# Reworking a minibinder against a signal transduction protein

The target is a signal transduction protein from Halobacteriales; the sequence shown may be one domain of it.

Target sequence: MEIKNIPVARLMTQDLVTVSPETSLVEAGEVLLDRDIGSVVVVDSSGKLVGILTSTDFVNIVTNDLATADATVAEFMTESVVTVGAEATIRDAAATMIADDIEHLPVEKQDGSVAGMLSTTDLTAHLAYLES

Starting minibinder, 93 residues: DAAADRDLELLVRLVAEELRRFRRRARRFAARGADNRRIRRRFRRERRLIDRAKDNLRRLIAERDPDIRDELLDILRDADDDDDDDDRRRRRQ

Backbone model:
Amino acid sequence: MEIKNIPVARLMTQDLVTVSPETSLVEAGEVLLDRDIGSVVVVDSSGKLVGILTSTDFVNIVTNDLATADATVAEFMTESVVTVGAEATIRDAAATMIADDIEHLPVEKQDGSVAGMLSTTDLTAHLAYLES
Amino acid sequence: DAAADRDLELLVRLVAEELRRFRRRARRFAARGADNRRIRRRFRRERRLIDRAKDNLRRLIAERDPDIRDELLDILRDADDDDDDDDRRRRRQ
């Protein structure tokens, strides 16, 4: 069976890009474009995860004209962020992503800090290169 | 065994959703009429990854009992044949 107890830490992206709740939406959008990434983690001044904002959120905001020019990340971020622990397996992560219908899953260390991000694209890439 | 079948089903559903998302992005890009060689190269790479993941899953599926095999192959086939459900709301994460 190719599904093993592989920890999410082995497949996750560790190069996290974070913004603060006070970051403007324009600045957050520039970060997504400049770094060519699908989401940013929102952290408070102590480094605690407080939200997530995705490129899909920006498409919705722009296409529905939801934000003023001075809008902030805090106004539009998802605050009820689902996460997994770094010791969780990719089976646990996949089950969570399917059950909650989510594409991006932040990975937390035992101390509550953010260790990385796991996406459905990461898991798909893993499946594409399985050894038989 | 039932646990291994459940694990395989999770992976099949995950790749099926990735395929649906890819098809939506590709259609939205085509509808805009923009032709960008870097974006087309990215789409080709993503398509190859998804196709390779599907091929690997089909090999694993082929080893299962017929009832499970047919169920899992249908999930993959439906993702390929699905008319895009554009009114289906995306989750916020």

Every structure and every outcome below was computed, and no measured affinity stands behind any of them.

## 1. L8M, L10W and R91N

This variant changed two leucines in the binder's first helix and an arginine in its C-terminal loop. Predicted affinity decreased greatly against the parent, here the starting design, which was kept. In the parent, the binder's Leu10 packed on the target's Ala95, and its Arg91 packed on and formed a salt bridge with the target's Asp101. Leu8 only grazed the target's Met1. The variant gave no dependable pose, so the new contacts are unknown. One likely factor is that asparagine, being uncharged, could not keep the salt bridge with Asp101. The three substitutions cannot be separated.

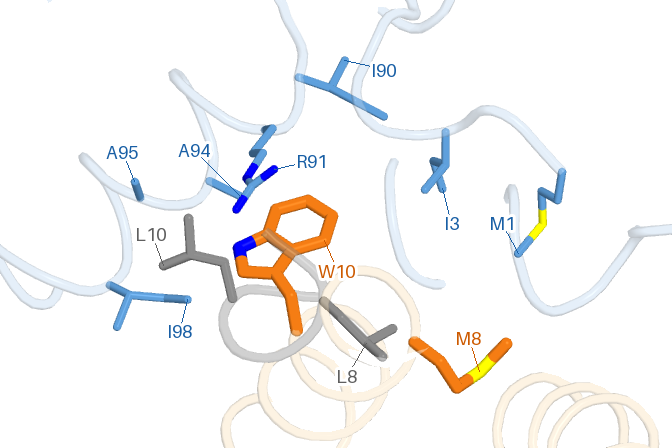
Close-up of L8M and L10W near the target's Met1, Ile3, Arg91, Ala94, Ala95 and Ile98, with the old side chains gray, the new ones orange and the target's residues blue. Here and below, any dashes link polar atoms that lie close in one sampled model; the text counts only contacts that most of the models share.

## 2. E18M and L49Q

Here one substitution fell in helix 1 and the other in helix 2. The pair is expected to reduce affinity greatly, and the parent stayed as it was. The binder's Glu18 had hydrogen-bonded to the target's Thr120 and Thr121 while packing on Thr120 and Thr124; its Leu49 had packed on the target's Tyr129. No trustworthy placement emerged for the variant. Both swaps probably mismatched polarity, putting a nonpolar side chain among threonines and a polar one where leucine had packed. Which mattered more is unresolved.

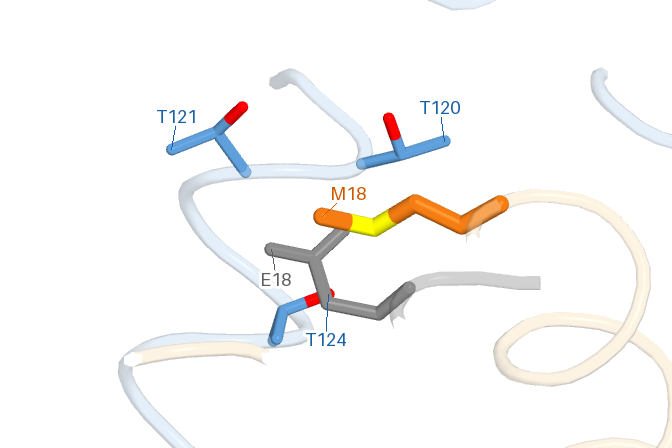
Close-up of E18M beside the target's Thr120, Thr121 and Thr124.

## 3. V15L, R21L and A53Y

Two helix 1 residues and one in helix 2 were replaced together. Predicted affinity fell far below the parent's, and none of the three was carried forward. Previously the binder's Val15 made only slight contact with the target's Thr124 and Leu127. Arg21 packed on and formed a salt bridge with the target's Glu103, and also hydrogen-bonded to Thr120. Ala53 packed on Leu127 and Ala128. The variant's pose was too uncertain to read. Tyrosine is much larger than alanine, so crowding at position 53 is a plausible contributor, though the other two changes may share the blame.

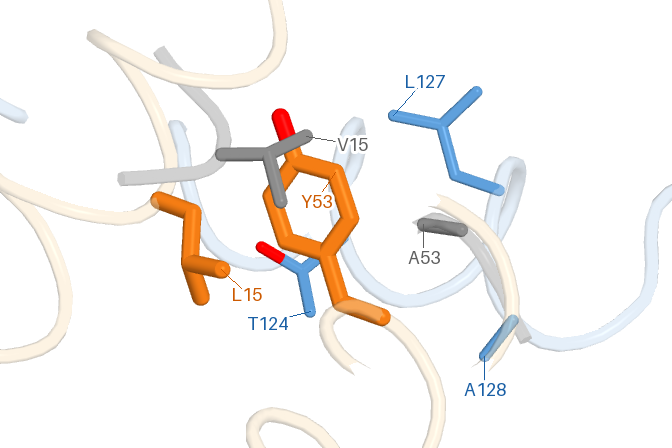
Close-up of V15L and A53Y near the target's Thr124, Leu127 and Ala128.

## 4. A4L

A single substitution near the start of helix 1 left predicted affinity essentially unchanged, so the parent was retained. Ala4 had no steady contact with the target, whereas Leu4 packed on the target's Met1. Elsewhere, the binder's Arg6 came close to the target's Arg91, and the backbone of the binder's Arg92 lost its hydrogen bond to Thr78. The added hydrophobic contact was perhaps offset by bringing two positive charges together.

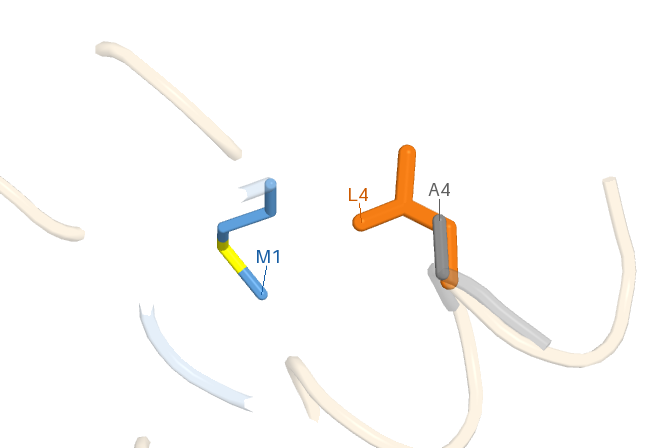
Close-up of A4L beside the target's Met1.

## 5. D7L, L14F and R91Y

This variant combined two helix 1 substitutions with one in the C-terminal loop. A large decrease in affinity was predicted, and the parent remained in place. In it, the binder's Asp7 formed a salt bridge with the target's Arg91, and the binder's own Arg91 formed another with the target's Asp101. Leu14 packed on the target's Ala94, Thr120 and Leu123. What replaced these contacts cannot be said, for want of a reliable pose. Leucine and tyrosine carry no charge, so both salt bridges would be lost, a likely part of the cost. The effect of L14F is not isolated.

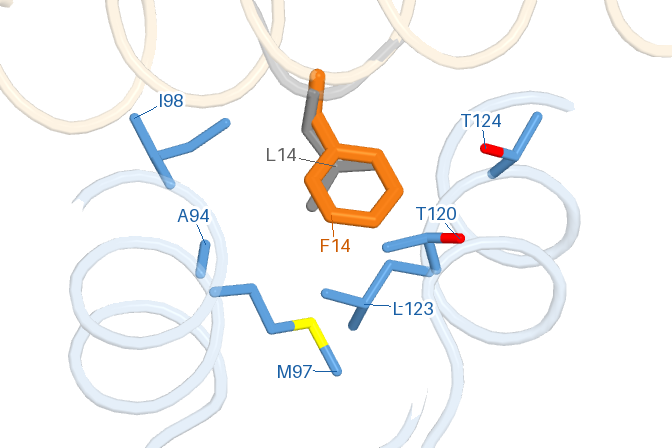
Close-up of L14F, with the variant laid onto the earlier design's pose, near the target's Ala94, Met97, Ile98, Thr120, Leu123 and Thr124.

## 6. L8V and R42Q

With one substitution in each of the first two helices, this variant is expected to reduce affinity plainly, and the parent was kept. Val8 packed on the target's Met1, which Leu8 had only brushed. At position 42, the salt bridge from the binder's arginine to the target's Asp36 became a hydrogen bond from glutamine. The binder's Arg6 also moved close to the target's Arg91, and Gln93 stopped packing on Ile52. Neutral glutamine probably pairs less strongly with an aspartate than arginine does, although L8V was changed at the same time.

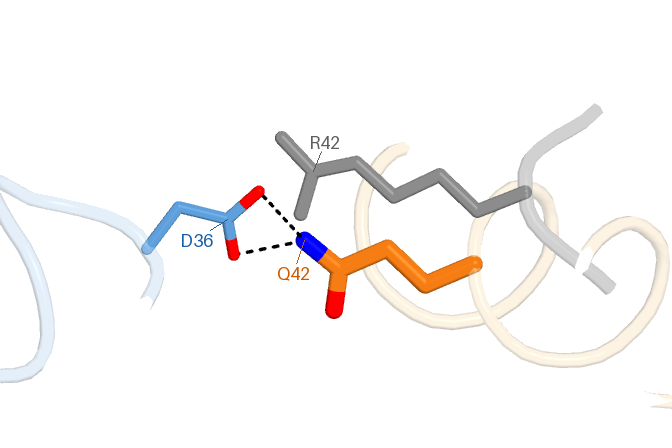
Close-up of R42Q beside the target's Asp36.

## 7. L11Y, A53L and R92N

The substitutions spanned helix 1, helix 2 and the C-terminal loop. Predicted affinity again dropped greatly, leaving the parent unchanged. The binder's Leu11 had packed on the target's Ile3 and Leu127, and Ala53 on Leu127 and Ala128, while the backbone of Arg92 hydrogen-bonded to Thr78. The prediction did not settle on a usable pose. Leucine, like the tyrosine tried earlier, is bulkier than alanine, so space at position 53 may again have been a problem, but this combination does not prove it.

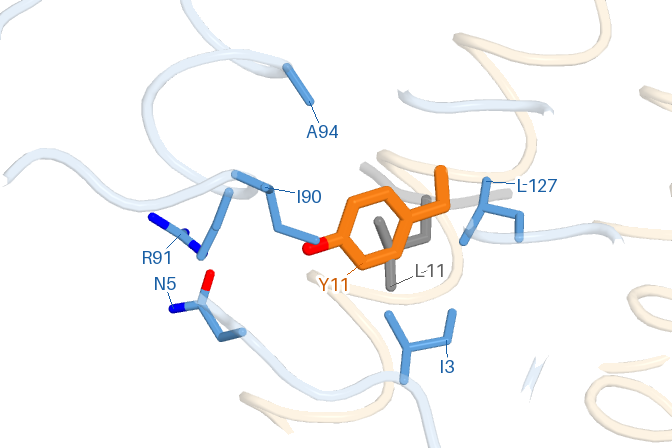
Close-up of L11Y near the target's Ile3, Asn5, Ile90, Arg91, Ala94 and Leu127.

## 8. R6Y, R90T and R92Y

Three binder arginines were replaced, one in helix 1 and two in the C-terminal loop. Predicted affinity increased greatly, and all three substitutions were carried into the new parent. Arg6 had made no steady contact; Tyr6 packed on the target's Arg91. Thr90 lightly touched Asp57 and Asn60, where Arg90 had no steady contact. Tyr92 packed on the target's Thr56, Asp57 and Asn60, and its backbone hydrogen-bonded to Asp57 and Thr78. Elsewhere, the binder's Arg25 gained a salt bridge with Glu103, and Leu49 gained packing on Thr124. The two tyrosines probably helped by adding aromatic surface where the arginine side chains had made no steady contact. The share due to each substitution is unknown.

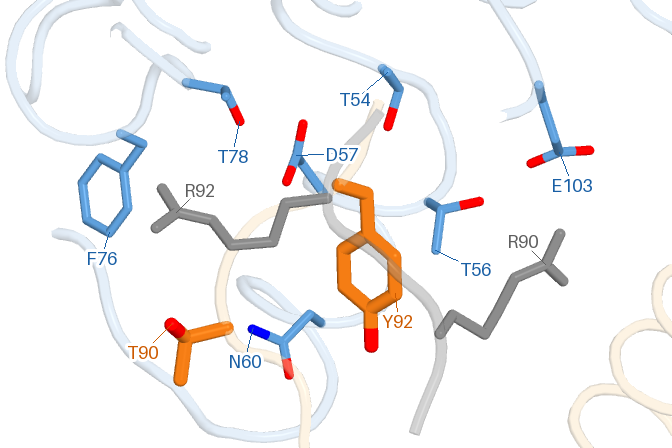
Close-up of R90T and R92Y near the target's Thr54, Thr56, Asp57, Asn60, Phe76, Thr78 and Glu103.

## 9. R21G

This lone helix 1 substitution is expected to reduce affinity plainly, and the parent kept its arginine. In the new parent, the binder's Arg21 formed a salt bridge with the target's Asp101 and packed on Glu103. Gly21 had no steady contact. The binder's Glu18 gained packing on Thr121 and Thr124, but Arg91 lost a hydrogen bond to the backbone of Phe76, and Tyr92 no longer packed on Asn60. Glycine has no side chain to replace arginine's charge pairing, which probably explains part of the loss.

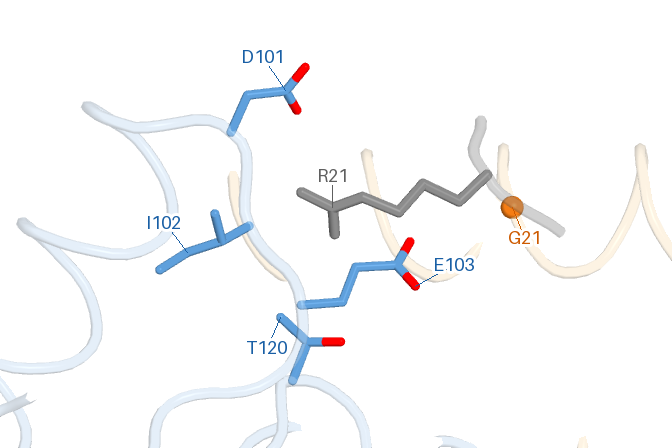
Close-up of R21G near the target's Asp101, Ile102, Glu103 and Thr120.

## 10. R42L, L49I and R91S

Two helix 2 residues and one loop residue changed here. The result was a large predicted decrease in affinity, and the parent stood. Its Arg42 formed a salt bridge with the target's Asp36, and its Leu49 packed on Thr124, Ala125, Ala128 and Tyr129. The side chain of the binder's Arg91 now hydrogen-bonded to the backbone of Glu75 and Phe76 and packed on Phe76. With no well-defined pose, the replacements cannot be described. Leucine at position 42 cannot pair with Asp36, a probable cost, but the contribution of L49I, a subtle change in shape, remains open.

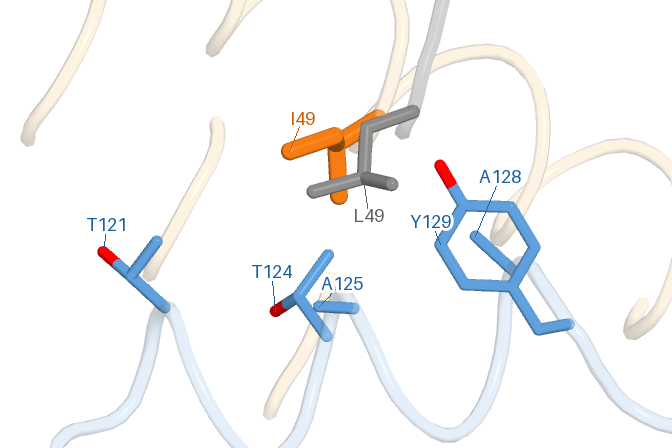
Close-up of L49I near the target's Thr121, Thr124, Ala125, Ala128 and Tyr129.

## 11. R21S and Q93R

One substitution lay in helix 1, the other at the binder's last residue. Together they are expected to reduce affinity greatly, so neither was adopted. Ser21 hydrogen-bonded to the target's Glu103. Arg93 formed salt bridges with Asp101 and Glu103, but the parent's Gln93 had done much more: it packed on Ile52, Val81, Val82 and Ile102, its side chain hydrogen-bonded to the backbone of Val82 and His104, and its backbone bonded to that of Glu103 and His104. Those contacts disappeared, as did the salt bridge from the binder's Arg25 to Glu103. The new charge pairs apparently did not repay the lost packing and hydrogen bonds.

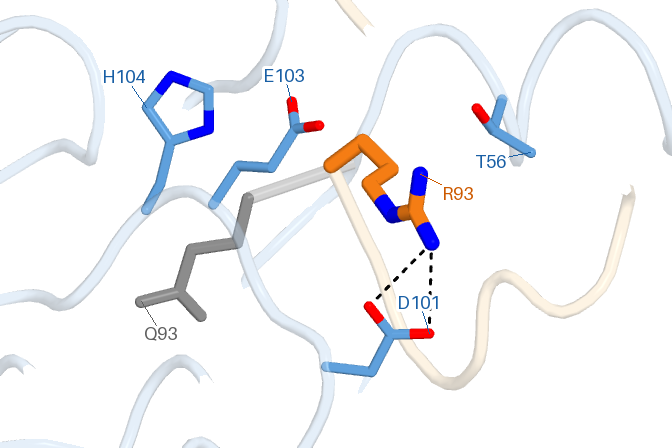
Close-up of Q93R, with the old binder laid onto the new pose, near the target's Thr56, Asp101, Glu103 and His104.

## 12. R48E, Y92R and Q93N

This variant altered one helix 2 residue and the last two loop residues, with Y92R restoring the starting arginine. Predicted affinity decreased plainly, and the parent was not replaced. Position 48 had no steady contact before or after. Arg92 and Asn93 both lost the contacts made by Tyr92 and Gln93, and the binder's Arg89 lost its salt bridge with Asp101. Arginine lacks tyrosine's aromatic ring, which may account for some of the loss at position 92. The separate effects cannot be assigned.

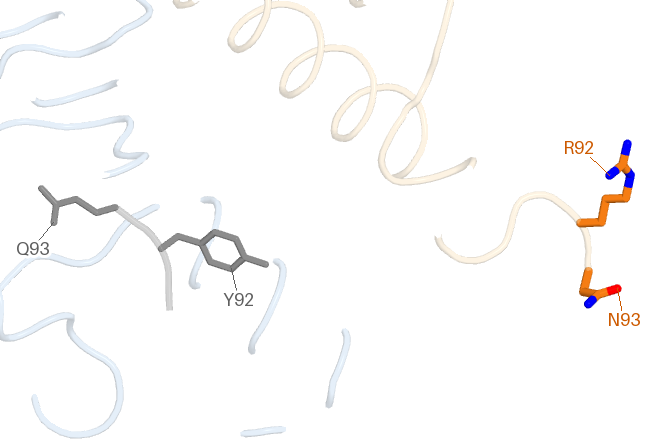
Close-up of Y92R and Q93N, with the old binder laid onto the new pose and no target residue close enough to be drawn.

## 13. L14V and R21G

Two helix 1 substitutions were made together, one of them the glycine already tried alone. This time predicted affinity increased plainly, and both entered the new parent. Val14 kept Leu14's packing on the target's Ala94, Thr120 and Leu123 and added Ile98. Gly21 made only a glancing contact with Glu103. Nearby, the binder's Leu10 gained packing on Ala94, and Arg13 on Ile98. Because R21G alone had lowered predicted affinity from the same parent, L14V accounts for the improvement when glycine is present. The smaller valine probably suits this hydrophobic patch better; L14V by itself was not tested.

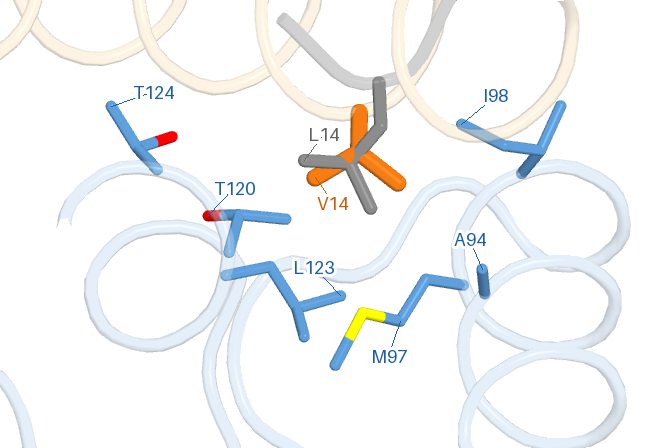
Close-up of L14V near the target's Ala94, Met97, Ile98, Thr120, Leu123 and Thr124.

## 14. L11Y

Tried alone in helix 1, this substitution produced virtually no change in predicted affinity, and Leu11 was retained. Leu11 packed on the target's Met1, Ile3 and Leu127. Tyr11 kept the latter two, added Ala94, and hydrogen-bonded to the backbone of the target's Arg91. The binder's Asn56, Arg59 and Leu60 picked up Met1, while Asp7 lost packing on Ile3, Glu18 on Thr120 and Arg25 on Ser55. These gains and losses seem to balance. Tyrosine is therefore tolerated here, which makes L11Y a less likely main cause of the earlier triple variant's drop, though the parents differed.

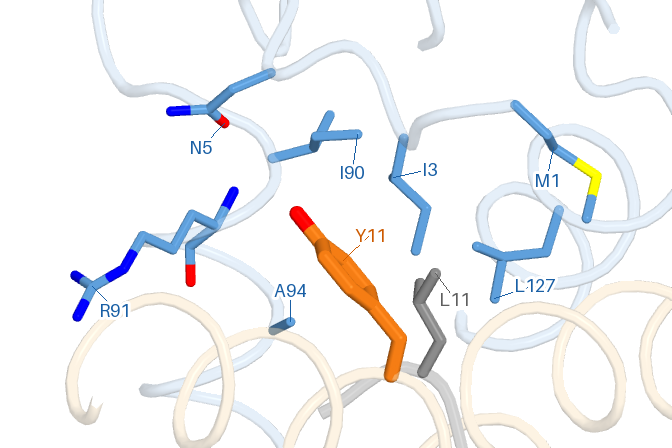
Close-up of L11Y near the target's Met1, Ile3, Asn5, Ile90, Arg91, Ala94 and Leu127.

## 15. D7Y, T90R and Y92R

One helix 1 residue changed, and the two loop positions returned to their starting arginines. A large loss of affinity was predicted, and the parent was kept. The binder adopted a different pose, with Tyr7 packing on the target's Val26, Thr68 and Ala69. Asp7 had instead packed on Ile3 and formed a salt bridge with the target's Arg91. Neither Arg90 nor Arg92 had a steady contact, so Tyr92's packing on Thr56 and Asp57 was lost. Neutral Tyr7 could not preserve the salt bridge, a probable contributor, but the three effects remain entangled.

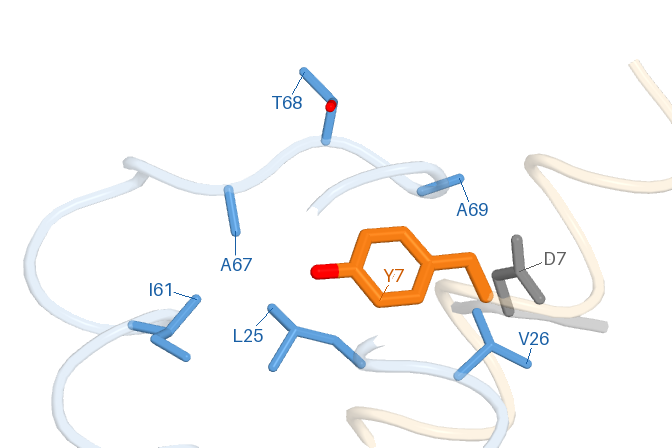
Close-up of D7Y, with the old binder laid onto the new pose, near the target's Leu25, Val26, Ile61, Ala67, Thr68 and Ala69.

## 16. E17M

This single helix 1 substitution is expected to enhance affinity plainly, and it was carried forward. Glu17 had sat close to the target's Asp101 and Glu103, all three negatively charged. Met17 packed on both of those residues and on Ile98 and Thr120. The binder's Leu10 also gained packing on Arg91 and Ile98, and Gln93 on Val82. Removing the like-charge repulsion while adding hydrophobic contact is the likely reason.

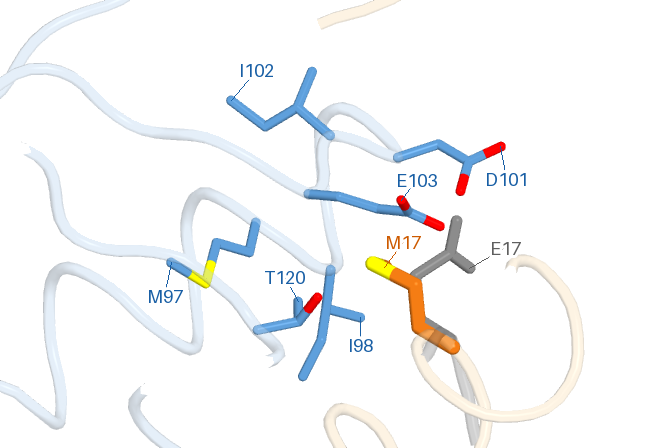
Close-up of E17M near the target's Met97, Ile98, Asp101, Ile102, Glu103 and Thr120.

## The overall best

The last variant is the best of the run, with predicted affinity far above the starting design's. It carries R6Y, L14V, E17M, R21G, R90T and R92Y.

Final minibinder: DAAADYDLELLVRVVAMELRGFRRRARRFAARGADNRRIRRRFRRERRLIDRAKDNLRRLIAERDPDIRDELLDILRDADDDDDDDDRRTRYQ

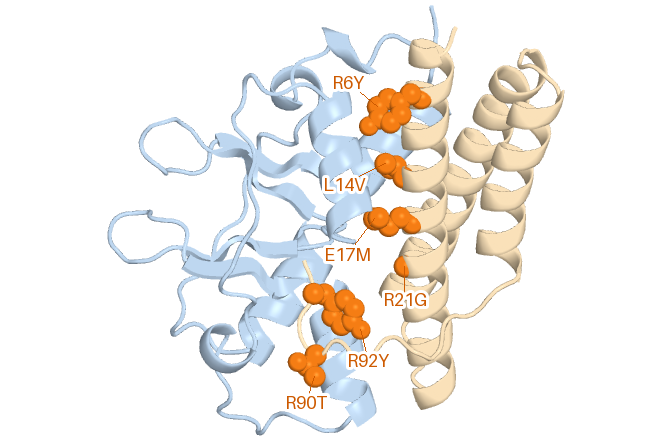
The whole final complex, with the target pale blue, the binder pale orange and the side chains that differ from the start shown as orange spheres.

## What this target wants from a binder

The predictions favor a first helix with a hydrophobic face against the target's Ala94, Ala95 and Ile98. Leu10 serves there, valine is preferred at 14 when position 21 is glycine, and methionine at 17 is better than an acid beside Asp101 and Glu103. Position 11 accepts leucine or tyrosine. Asp7 suits the target's Arg91, and Glu18 suits Thr120 and Thr121; replacements at both failed only in combinations, so their individual importance is less certain.

In the second helix, the predictions favor arginine at 42 near Asp36, leucine at 49 and small alanine at 53. Every variant that changed these positions fared worse, but always alongside other edits.

In the C-terminal loop, they favor Arg91, Tyr92 and Gln93, which reach Phe76, Thr56 and Asp57, and the strand residues around Val82 and His104. Again, the support comes from combined changes.

The things to avoid are acidic side chains facing Asp101 and Glu103, and probably bulk at 53, loss of charge at 42 or 91, and trading Gln93's many contacts for a charge. Arg21 shows that context matters: its loss alone was unfavorable, yet glycine was acceptable alongside Val14.